Refining a minibinder against DsrE

The target is the bacterial sulfur reduction protein DsrE.

Target sequence: MKKTLTALLATIAFSTHAADFLPSTHNWNDGSSVYGKQQVVYHVNYDNGKRQGGALRNAQNHINAVGAENLDLRVVMHGKGLSMLLLPEEAEHTKLPVGNATDKQQAAIENLKKQGVTFKVCANTLRGKKIDIDQLYDAEAASDVVPSGVAEIAKLQGKGFSYLRP

Starting minibinder: QSLDGYTEDELSLNLARLEDLGELSPAQERLAERLDAQIDRLYAANGGEPAESDPSANMKFARQLDFDAAIRQQ

Computed backbone of the complex, before any changes:
């Protein structure tokens, strides 16, 4: 799939979760009539800040095309991907080389969460990279930490979630 | 061994399997760095865009790297 020309074409999945919290933003292109319901997992295990910013923009474009009430979009972070939530000033206290949760990235994440996107971090990465949950932007242990990122992706794919690596 | 035949999605899934061990040995850390580097090369070779989706990209069924063999060959 061509990412630059087909970013609009990468948006097929099902929605099953958190839709109660998302407002509809537009109806000039009703995603329910074009794409139907979608379930997708965005797998982030890289620490390139520009790529992470692009992933967040892709999530917003995905919502705009499909409609928040029709999209179950789950971000699952492994390894270096936890830098997506790691506060920049906290990186020196972990085994990650960088924290990308700048004010701008935090704002994008907050906005996506209000539209029903979930952000899950791997507990095994927290242990392996010596990351405390308090060092991550807006992360709660009970709701945002999964026991294993591998098990989570396997579970989601077994439920029919499309695997995307934006 | 050689990572050249693996797609970016396969490398990502295998990197996830490795990182999910938690604390890695020094040899495992070097393997993770090799996987990261190959992923970065594929991303750069694609003009700074994600590689095309691999239709076989599935955590349970995608081609798995034998970590012990890969480490022995480092």
């Amino acid at each position: 799939m061509k990412k630059t020309l087909t970013a609009l074409l990468a948006t097929i999945a099902f929605s099953t979760h958190a839709a109660d919290f998302l407002p509809s933003t537009h109806n000039w292109n009703d995603g329910s009539s074009v794409y139907g319901k979608q379930q997708v997992v965005y797998h982030v295990n890289y620490d390139n800040g520009k790529r992470q910013g692009g992933a967040l923009r892709n999530a917003q474009n995905h919502i705009n095309a499909v409609g928040a009430e029709n999209l179950d979009l789950r971000v699952v972070m492994h390894g270096k991907g936890l830098s997506m939530l790691l506060l920049p000033e906290e990186a020196e206290h972990t085994k990650l080389p960088v924290g990308n949760a700048t004010d701008k990235q935090q704002a994008a994440i907050e906005n996506l969460k209000k539209q029903g996107v979930t952000f899950k971090v791997c507990a095994n990465t927290l242990r392996g990279k010596k990351i405390d949950i308090d060092q991550l932007y807006d992360a709660e242990a009970a709701s945002d930490v999964v026991p294993s990122g591998v098990a989570e992706i396997a579970k989601l794919q077994g439920k029919g979630f499309s695997y995307l690596r934006p | 061994q050689s990572l050249d035949g693996y797609t970016e999605d396969e490398l990502s899934l295998n990197l996830a399997r490795l990182e999910d061990l938690g604390e890695l040995s020094p040899a495992q850390e070097r393997l993770a760095e090799r996987l990261d580097a190959q992923i970065d090369r594929l991303y750069a070779a694609n003009g700074g865009e994600p590689a095309e989706s691999d239709p076989s990209a599935n955590m349970k069924f995608a081609r798995q790297l034998d970590f012990d063999a890969a480490i022995r060959q480092q």

All structures here are computed, and every effect on binding comes from calculation rather than experiment.

What happens when E8D+S12Y is made in the binder's first helix?

Result: The variant is predicted to bind far worse. The shorter Asp8 keeps the salt bridge to target Arg165 but loses the one to Arg51. Tyr12 lies against target Asn45, Tyr46 and Arg165, without the hydrogen bonds Ser12 makes to Asn45 and Tyr163. Either loss could matter, and the starting design remains the current lead.

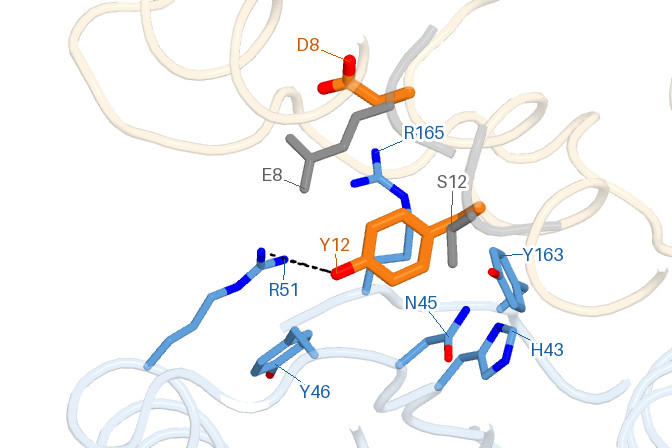
E8D+S12Y near target Asn45, Arg51, Tyr163 and Arg165, with old side chains in gray, new ones in orange and target residues in blue. Each close-up shows one of several predicted models, with close polar atoms joined by dashes; the text follows the consensus of the predictions, so the two can differ.

How does Y43E, in the second helix, affect binding?

Result: It is predicted to be severely damaging. Tyr43 rests against target Arg51. Glutamate might seem a natural partner for arginine, but this variant cannot be placed reliably on the target, so its contacts cannot be read.

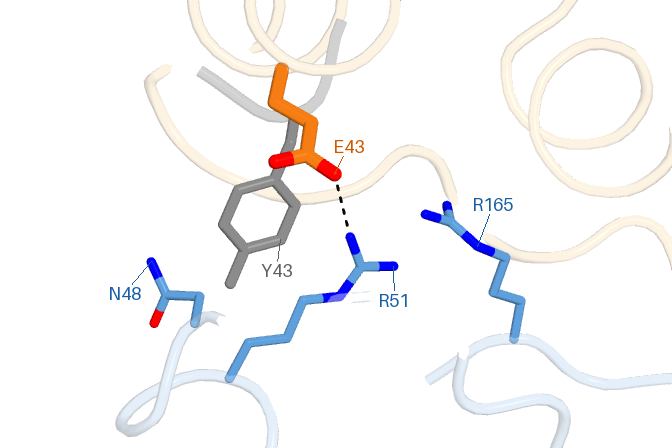
Y43E beside target Asn48, Arg51 and Arg165.

What does the loop substitution E52V do?

Result: It is expected to reduce affinity. Neither glutamate nor valine touches the target consistently, and binder Ala16 and Asp20 actually gain contacts with target His78. The contacts do not explain the decline.

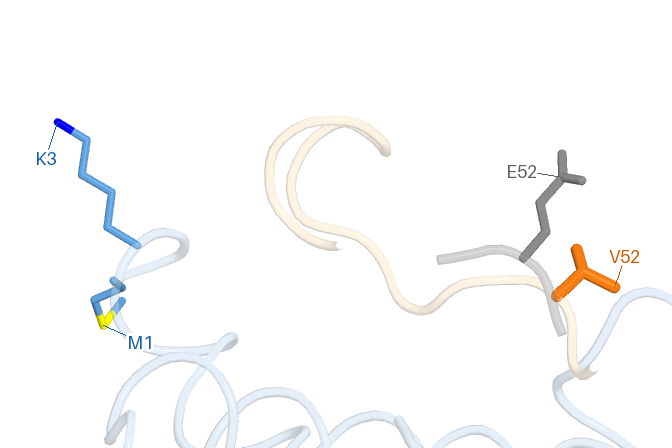
E52V with target Met1 and Lys3.

How does N58F, further along the loop, fare?

Result: The variant is a much poorer predicted binder. Binder Asn58 only grazes target Gln157, whereas Phe58 presses against it. The added contact does not account for the loss; perhaps a large nonpolar ring suits this loop poorly.

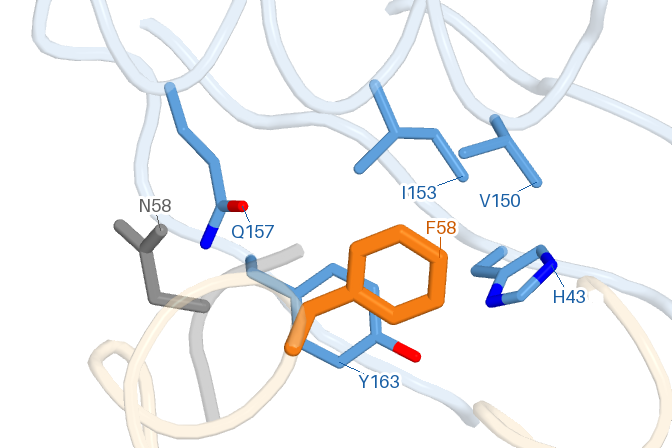
N58F near target Ile153, Gln157 and Tyr163.

What is the effect of P50I?

Result: It is predicted to be strongly deleterious. Binder Pro50 sits against target Pro166. Isoleucine keeps that contact and also reaches target Asn58, so lost contact is not the evident cause. Proline restricts the backbone, which may help hold the loop in shape.

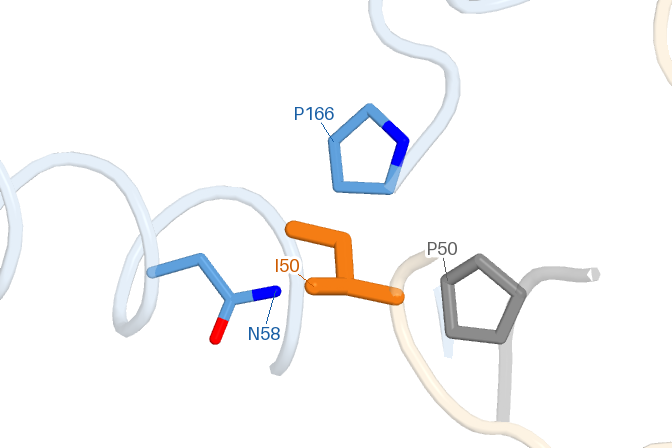
P50I near target Asn58 and Pro166, with the old binder laid onto the new pose.

How does Y43M compare with the current lead?

Result: It is predicted to bind much worse, although methionine still lies against target Arg51. With both glutamate and methionine faring badly, the position seems to favor tyrosine's flat aromatic ring, a good general partner for arginine's guanidinium group.

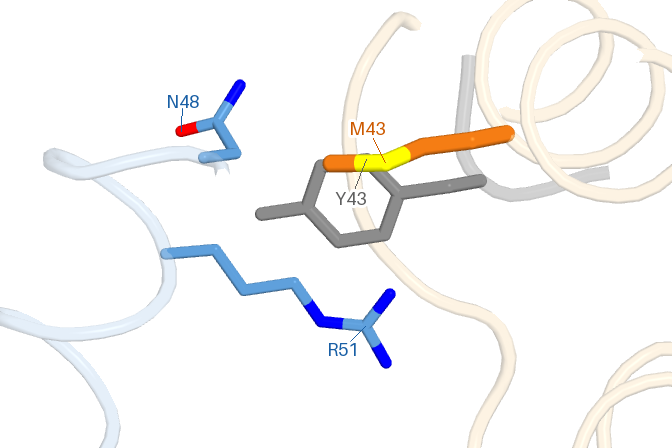
Y43M beside target Asn48 and Arg51.

What follows from E19D in the first helix?

Result: The variant is a better predicted binder and becomes the current lead. Glu19 touches target Gly79 and forms a salt bridge with Lys129; Asp19 keeps only the Gly79 contact. Losing a salt bridge does not explain a gain, though the shorter side chain may fit more easily against this target loop.

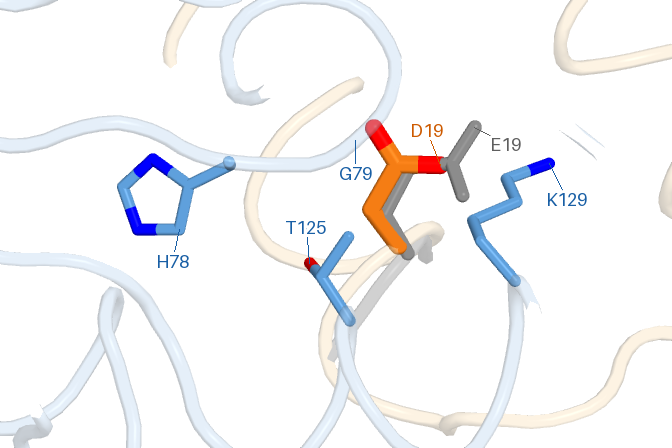
E19D among target His78, Gly79, Thr125 and Lys129.

What does L13F+D36Y do, with one substitution in each helix?

Result: The pair is expected to enhance affinity, and both substitutions join Asp19 in the current lead. Phe13 takes over leucine's contact with target Tyr163, offering an aromatic surface. Tyr36 gives up aspartate's salt bridge with target Lys80, but stays against that residue and hydrogen-bonds to its backbone. Binder Ala51 also gains a backbone hydrogen bond to target Arg165. This variant alone cannot divide the credit.

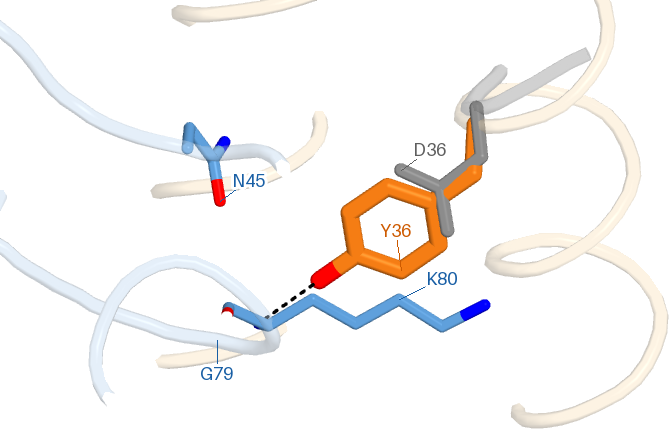
D36Y beside target Asn45, Gly79 and Lys80.

How does the first helix respond to D9N?

Result: The substitution is predicted to be neutral and is not kept. In the current lead, Asp9 forms a salt bridge with target Arg165, and Asn9 replaces it with a hydrogen bond. Other contacts come and go, but the charge itself appears dispensable.

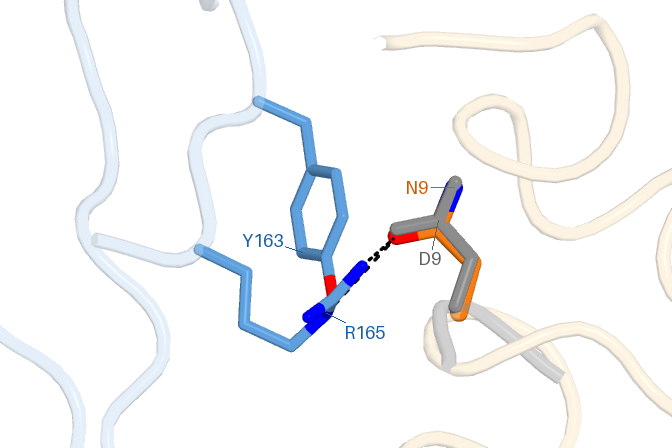
D9N near target Tyr163 and Arg165.

What happens with F13V?

Result: It is expected to reduce affinity sharply. Phe13 lies against target Tyr163, while valine makes no lasting contact with the target. Binder Met59 and Lys60 also lose touch with target Ala154. Valine is probably too short to fill this space.

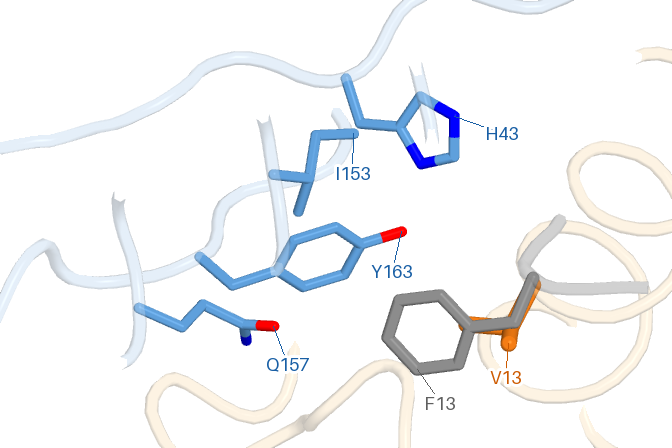
F13V among target His43, Ile153, Gln157 and Tyr163.

What does M59S do in the loop?

Result: It is predicted to be highly damaging. Met59 covers Val150, Ile153 and Ala154 on a target helix, and its backbone hydrogen-bonds to Gln157. Serine holds none of these contacts, and binder Phe13 and Ala16 lose theirs with target Tyr163 and His78. Methionine's long nonpolar side chain likely anchors this part of the binder.

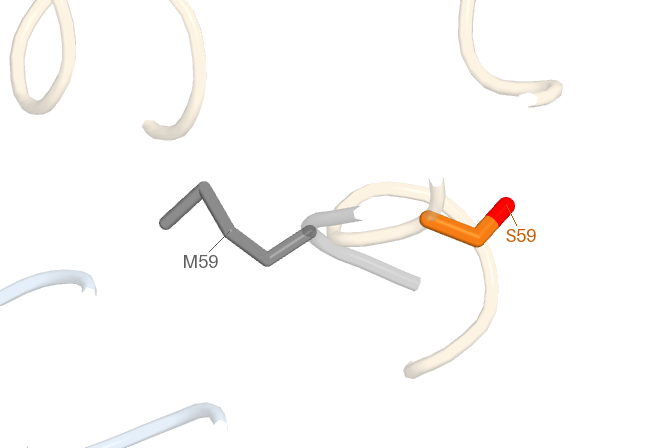
M59S, with the old binder laid onto the new pose and no target residue close enough to draw.

How does F13D+Y36F fare?

Result: The variant is a far poorer predicted binder, with no trustworthy placement on the target. Asp13 puts a charge where a ring met target Tyr163, and Phe36 lacks the hydroxyl available for bonding to the backbone of target Lys80. Both are plausible liabilities, but their effects cannot be separated.

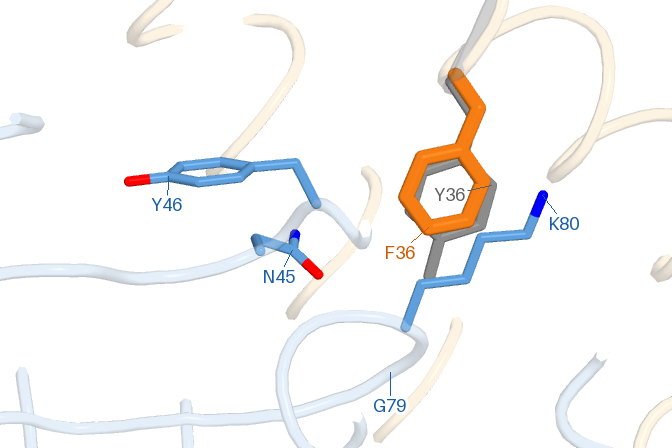
Y36F near target Asn45, Tyr46, Gly79 and Lys80, with the variant laid onto the earlier design's pose.

What is the effect of F13Y+E33L?

Result: The pair is predicted to be strongly deleterious. Tyr13 contacts target Val150 instead of Tyr163. In the second helix, Leu33 only brushes target Lys80, with which Glu33 forms a salt bridge. Binder Met59 and Lys60 also lose contact with target Ala154. The added hydroxyl, the missing charge or both could be responsible.

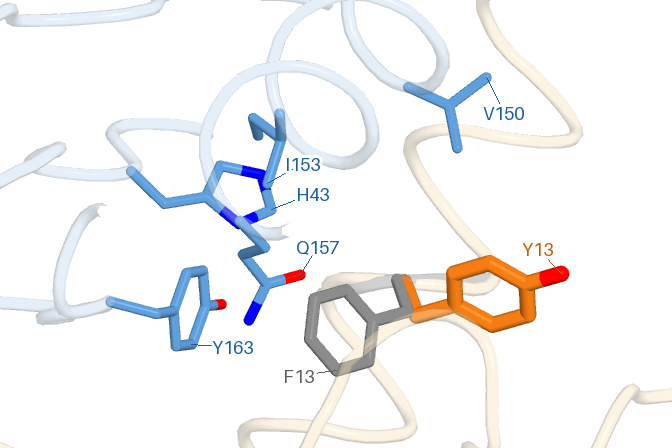
F13Y among target His43, Val150, Ile153 and Tyr163.

What does the loop substitution L65I change?

Result: It is predicted to be beneficial and is carried into the current lead. Neither residue contacts the target consistently, so any effect is presumably indirect. Binder Asp19 gains a hydrogen bond to target His78, and Ser12 bonds to target Asn45 through its side chain instead of its backbone. These shifts do not clearly explain the gain.

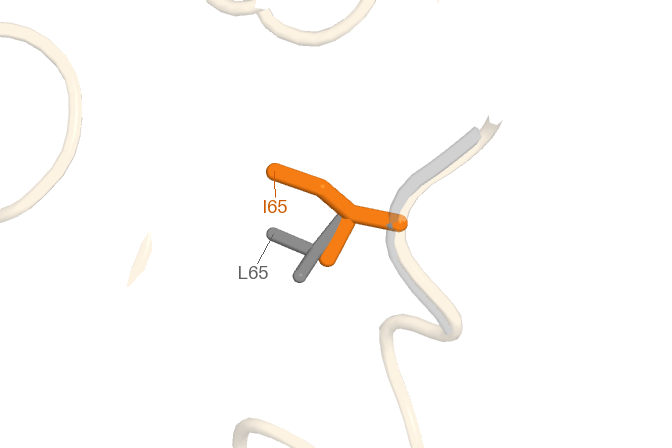
L65I, with no target residue close enough to draw.

How does A57Q compare?

Result: The variant is predicted to bind worse. Both residues hydrogen-bond to target Gln157 through the binder backbone, so the longer side chain adds no contact of its own. The Ser12 side chain and Asp19 lose their hydrogen bonds to target Asn45 and His78, hinting at a less favorable seating of the first helix.

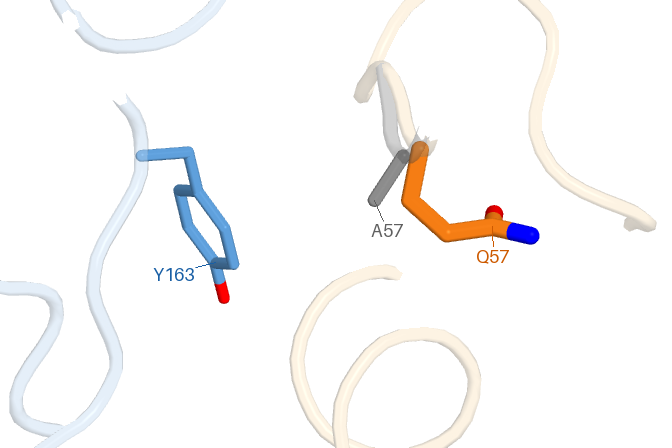
A57Q near target Tyr163.

What happens with Y36E?

Result: It is expected to reduce affinity. Glu36 stays against target Lys80 and forms a salt bridge with it, but loses tyrosine's hydrogen bond to the lysine backbone. Binder Asp19 also loses its hydrogen bonds to target His78 and Gly79. Tyrosine's ring and hydroxyl seem to serve better here than a negative charge.

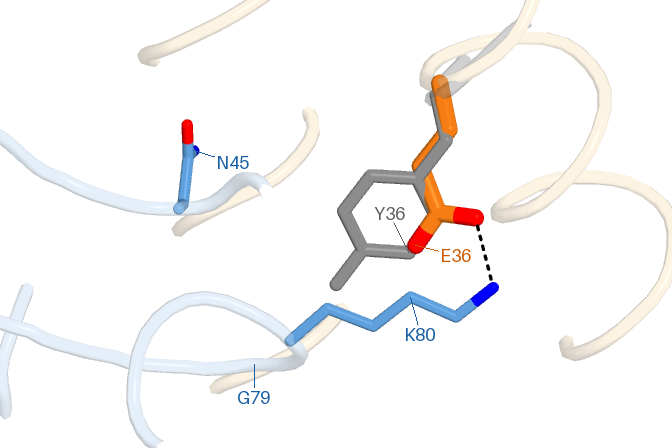
Y36E beside target Asn45, Gly79 and Lys80.

What does E8D do on its own?

Result: The variant is a poorer predicted binder. Glu8 forms salt bridges with target Arg51 and Arg165, while Asp8 reaches only Arg165, and binder Asp9 and Ala51 lose their bonds to that arginine. Glutamate's extra length appears useful, so E8D may well account for part of the predicted loss with E8D+S12Y.

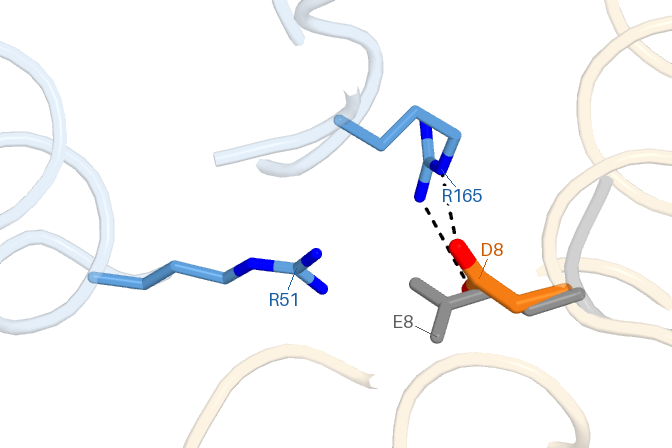
E8D with target Arg51 and Arg165.

What is the effect of F13L?

Result: It is predicted to be deleterious. Leucine still touches target Tyr163, but binder Asp19, Asp20 and Glu23 lose polar contacts with target His78, Val150 and Lys95, respectively. The larger ring may seat the helix better. This reversal suggests that Phe13 contributes to the predicted gain from L13F+D36Y.

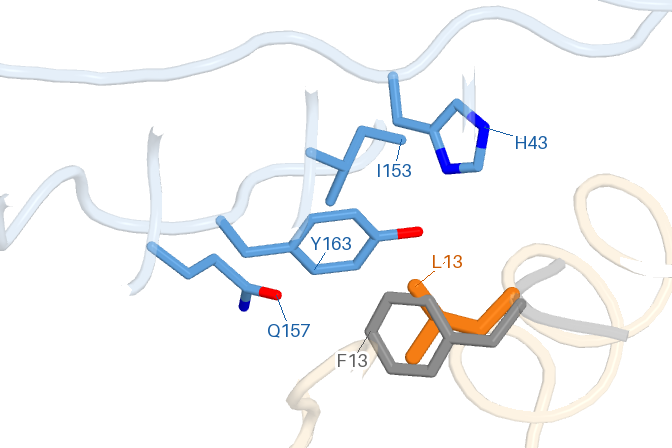
F13L among target His43, Ile153, Gln157 and Tyr163.

How does D9H+L15V, in the first helix, fare?

Result: The variant is predicted to bind far worse. His9 leans on target Tyr163 in place of aspartate's salt bridge with Arg165. Leu15 lightly touches target Asn45 and His78, and Val15 only Asn45. Binder Phe13 loses Tyr163, and Asp20 loses its hydrogen bonds to the backbone of target Gly149 and Val150. Since D9N is predicted to be tolerated, lost charge alone is an unlikely cause. Histidine may displace Phe13, though valine could also contribute.

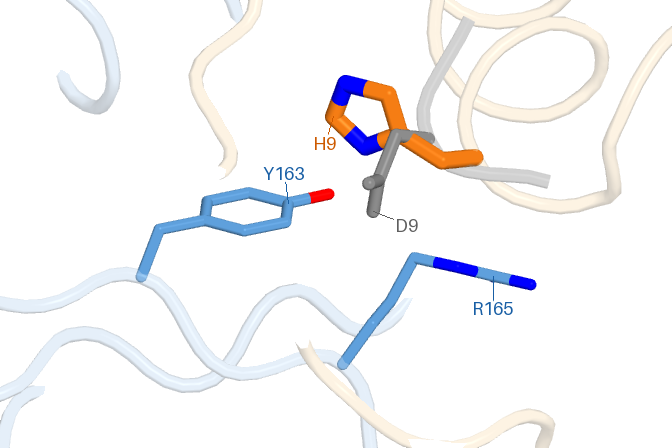
D9H near target Tyr163 and Arg165.

The best design overall carries L13F+E19D+D36Y+L65I. It is a far better predicted binder than the starting design, and its interface is modelled with confidence.

Final sequence: QSLDGYTEDELSFNLARLDDLGELSPAQERLAERLYAQIDRLYAANGGEPAESDPSANMKFARQIDFDAAIRQQ

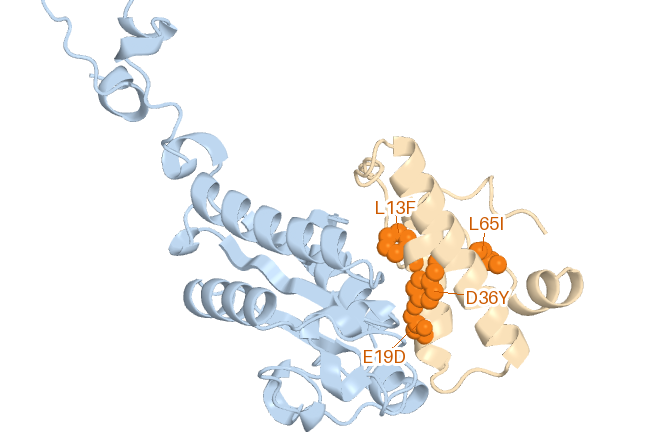
The final complex, with the target in pale blue, the binder in pale orange and side chains that differ from the start as orange spheres.

What does DsrE want from a binder? The predictions favor substantial nonpolar side chains at the anchoring positions: binder Phe13 against target Tyr163, and binder Met59 across target Val150, Ile153 and Ala154. They also favor tyrosines beside the target's basic residues, with Tyr36 at Lys80 and Tyr43 at Arg51.

Among the binder's acids, length matters. Position 8 favors glutamate, which spans target Arg51 and Arg165, while position 19 favors the shorter aspartate beside target His78 and Gly79. Position 9 accepts aspartate or asparagine. Binder Asp20 hydrogen-bonds to target Asn124, Ser148 and the backbone of Gly149 and Val150, and Glu23, Glu29 and Glu33 pair with target lysines. Binder Ser12 bonds to target Asn45. These five positions are never varied alone, so their importance is inferred mainly from contacts.

In the binder's loop, the predictions favor keeping Pro50, Glu52, Ala57 and Asn58, and choosing Ile65, although direct contacts explain little of this. They argue against shrinking positions 13 or 59, adding bulk at 57 or 58, and trading either interface tyrosine for an acid merely because a positive charge lies opposite.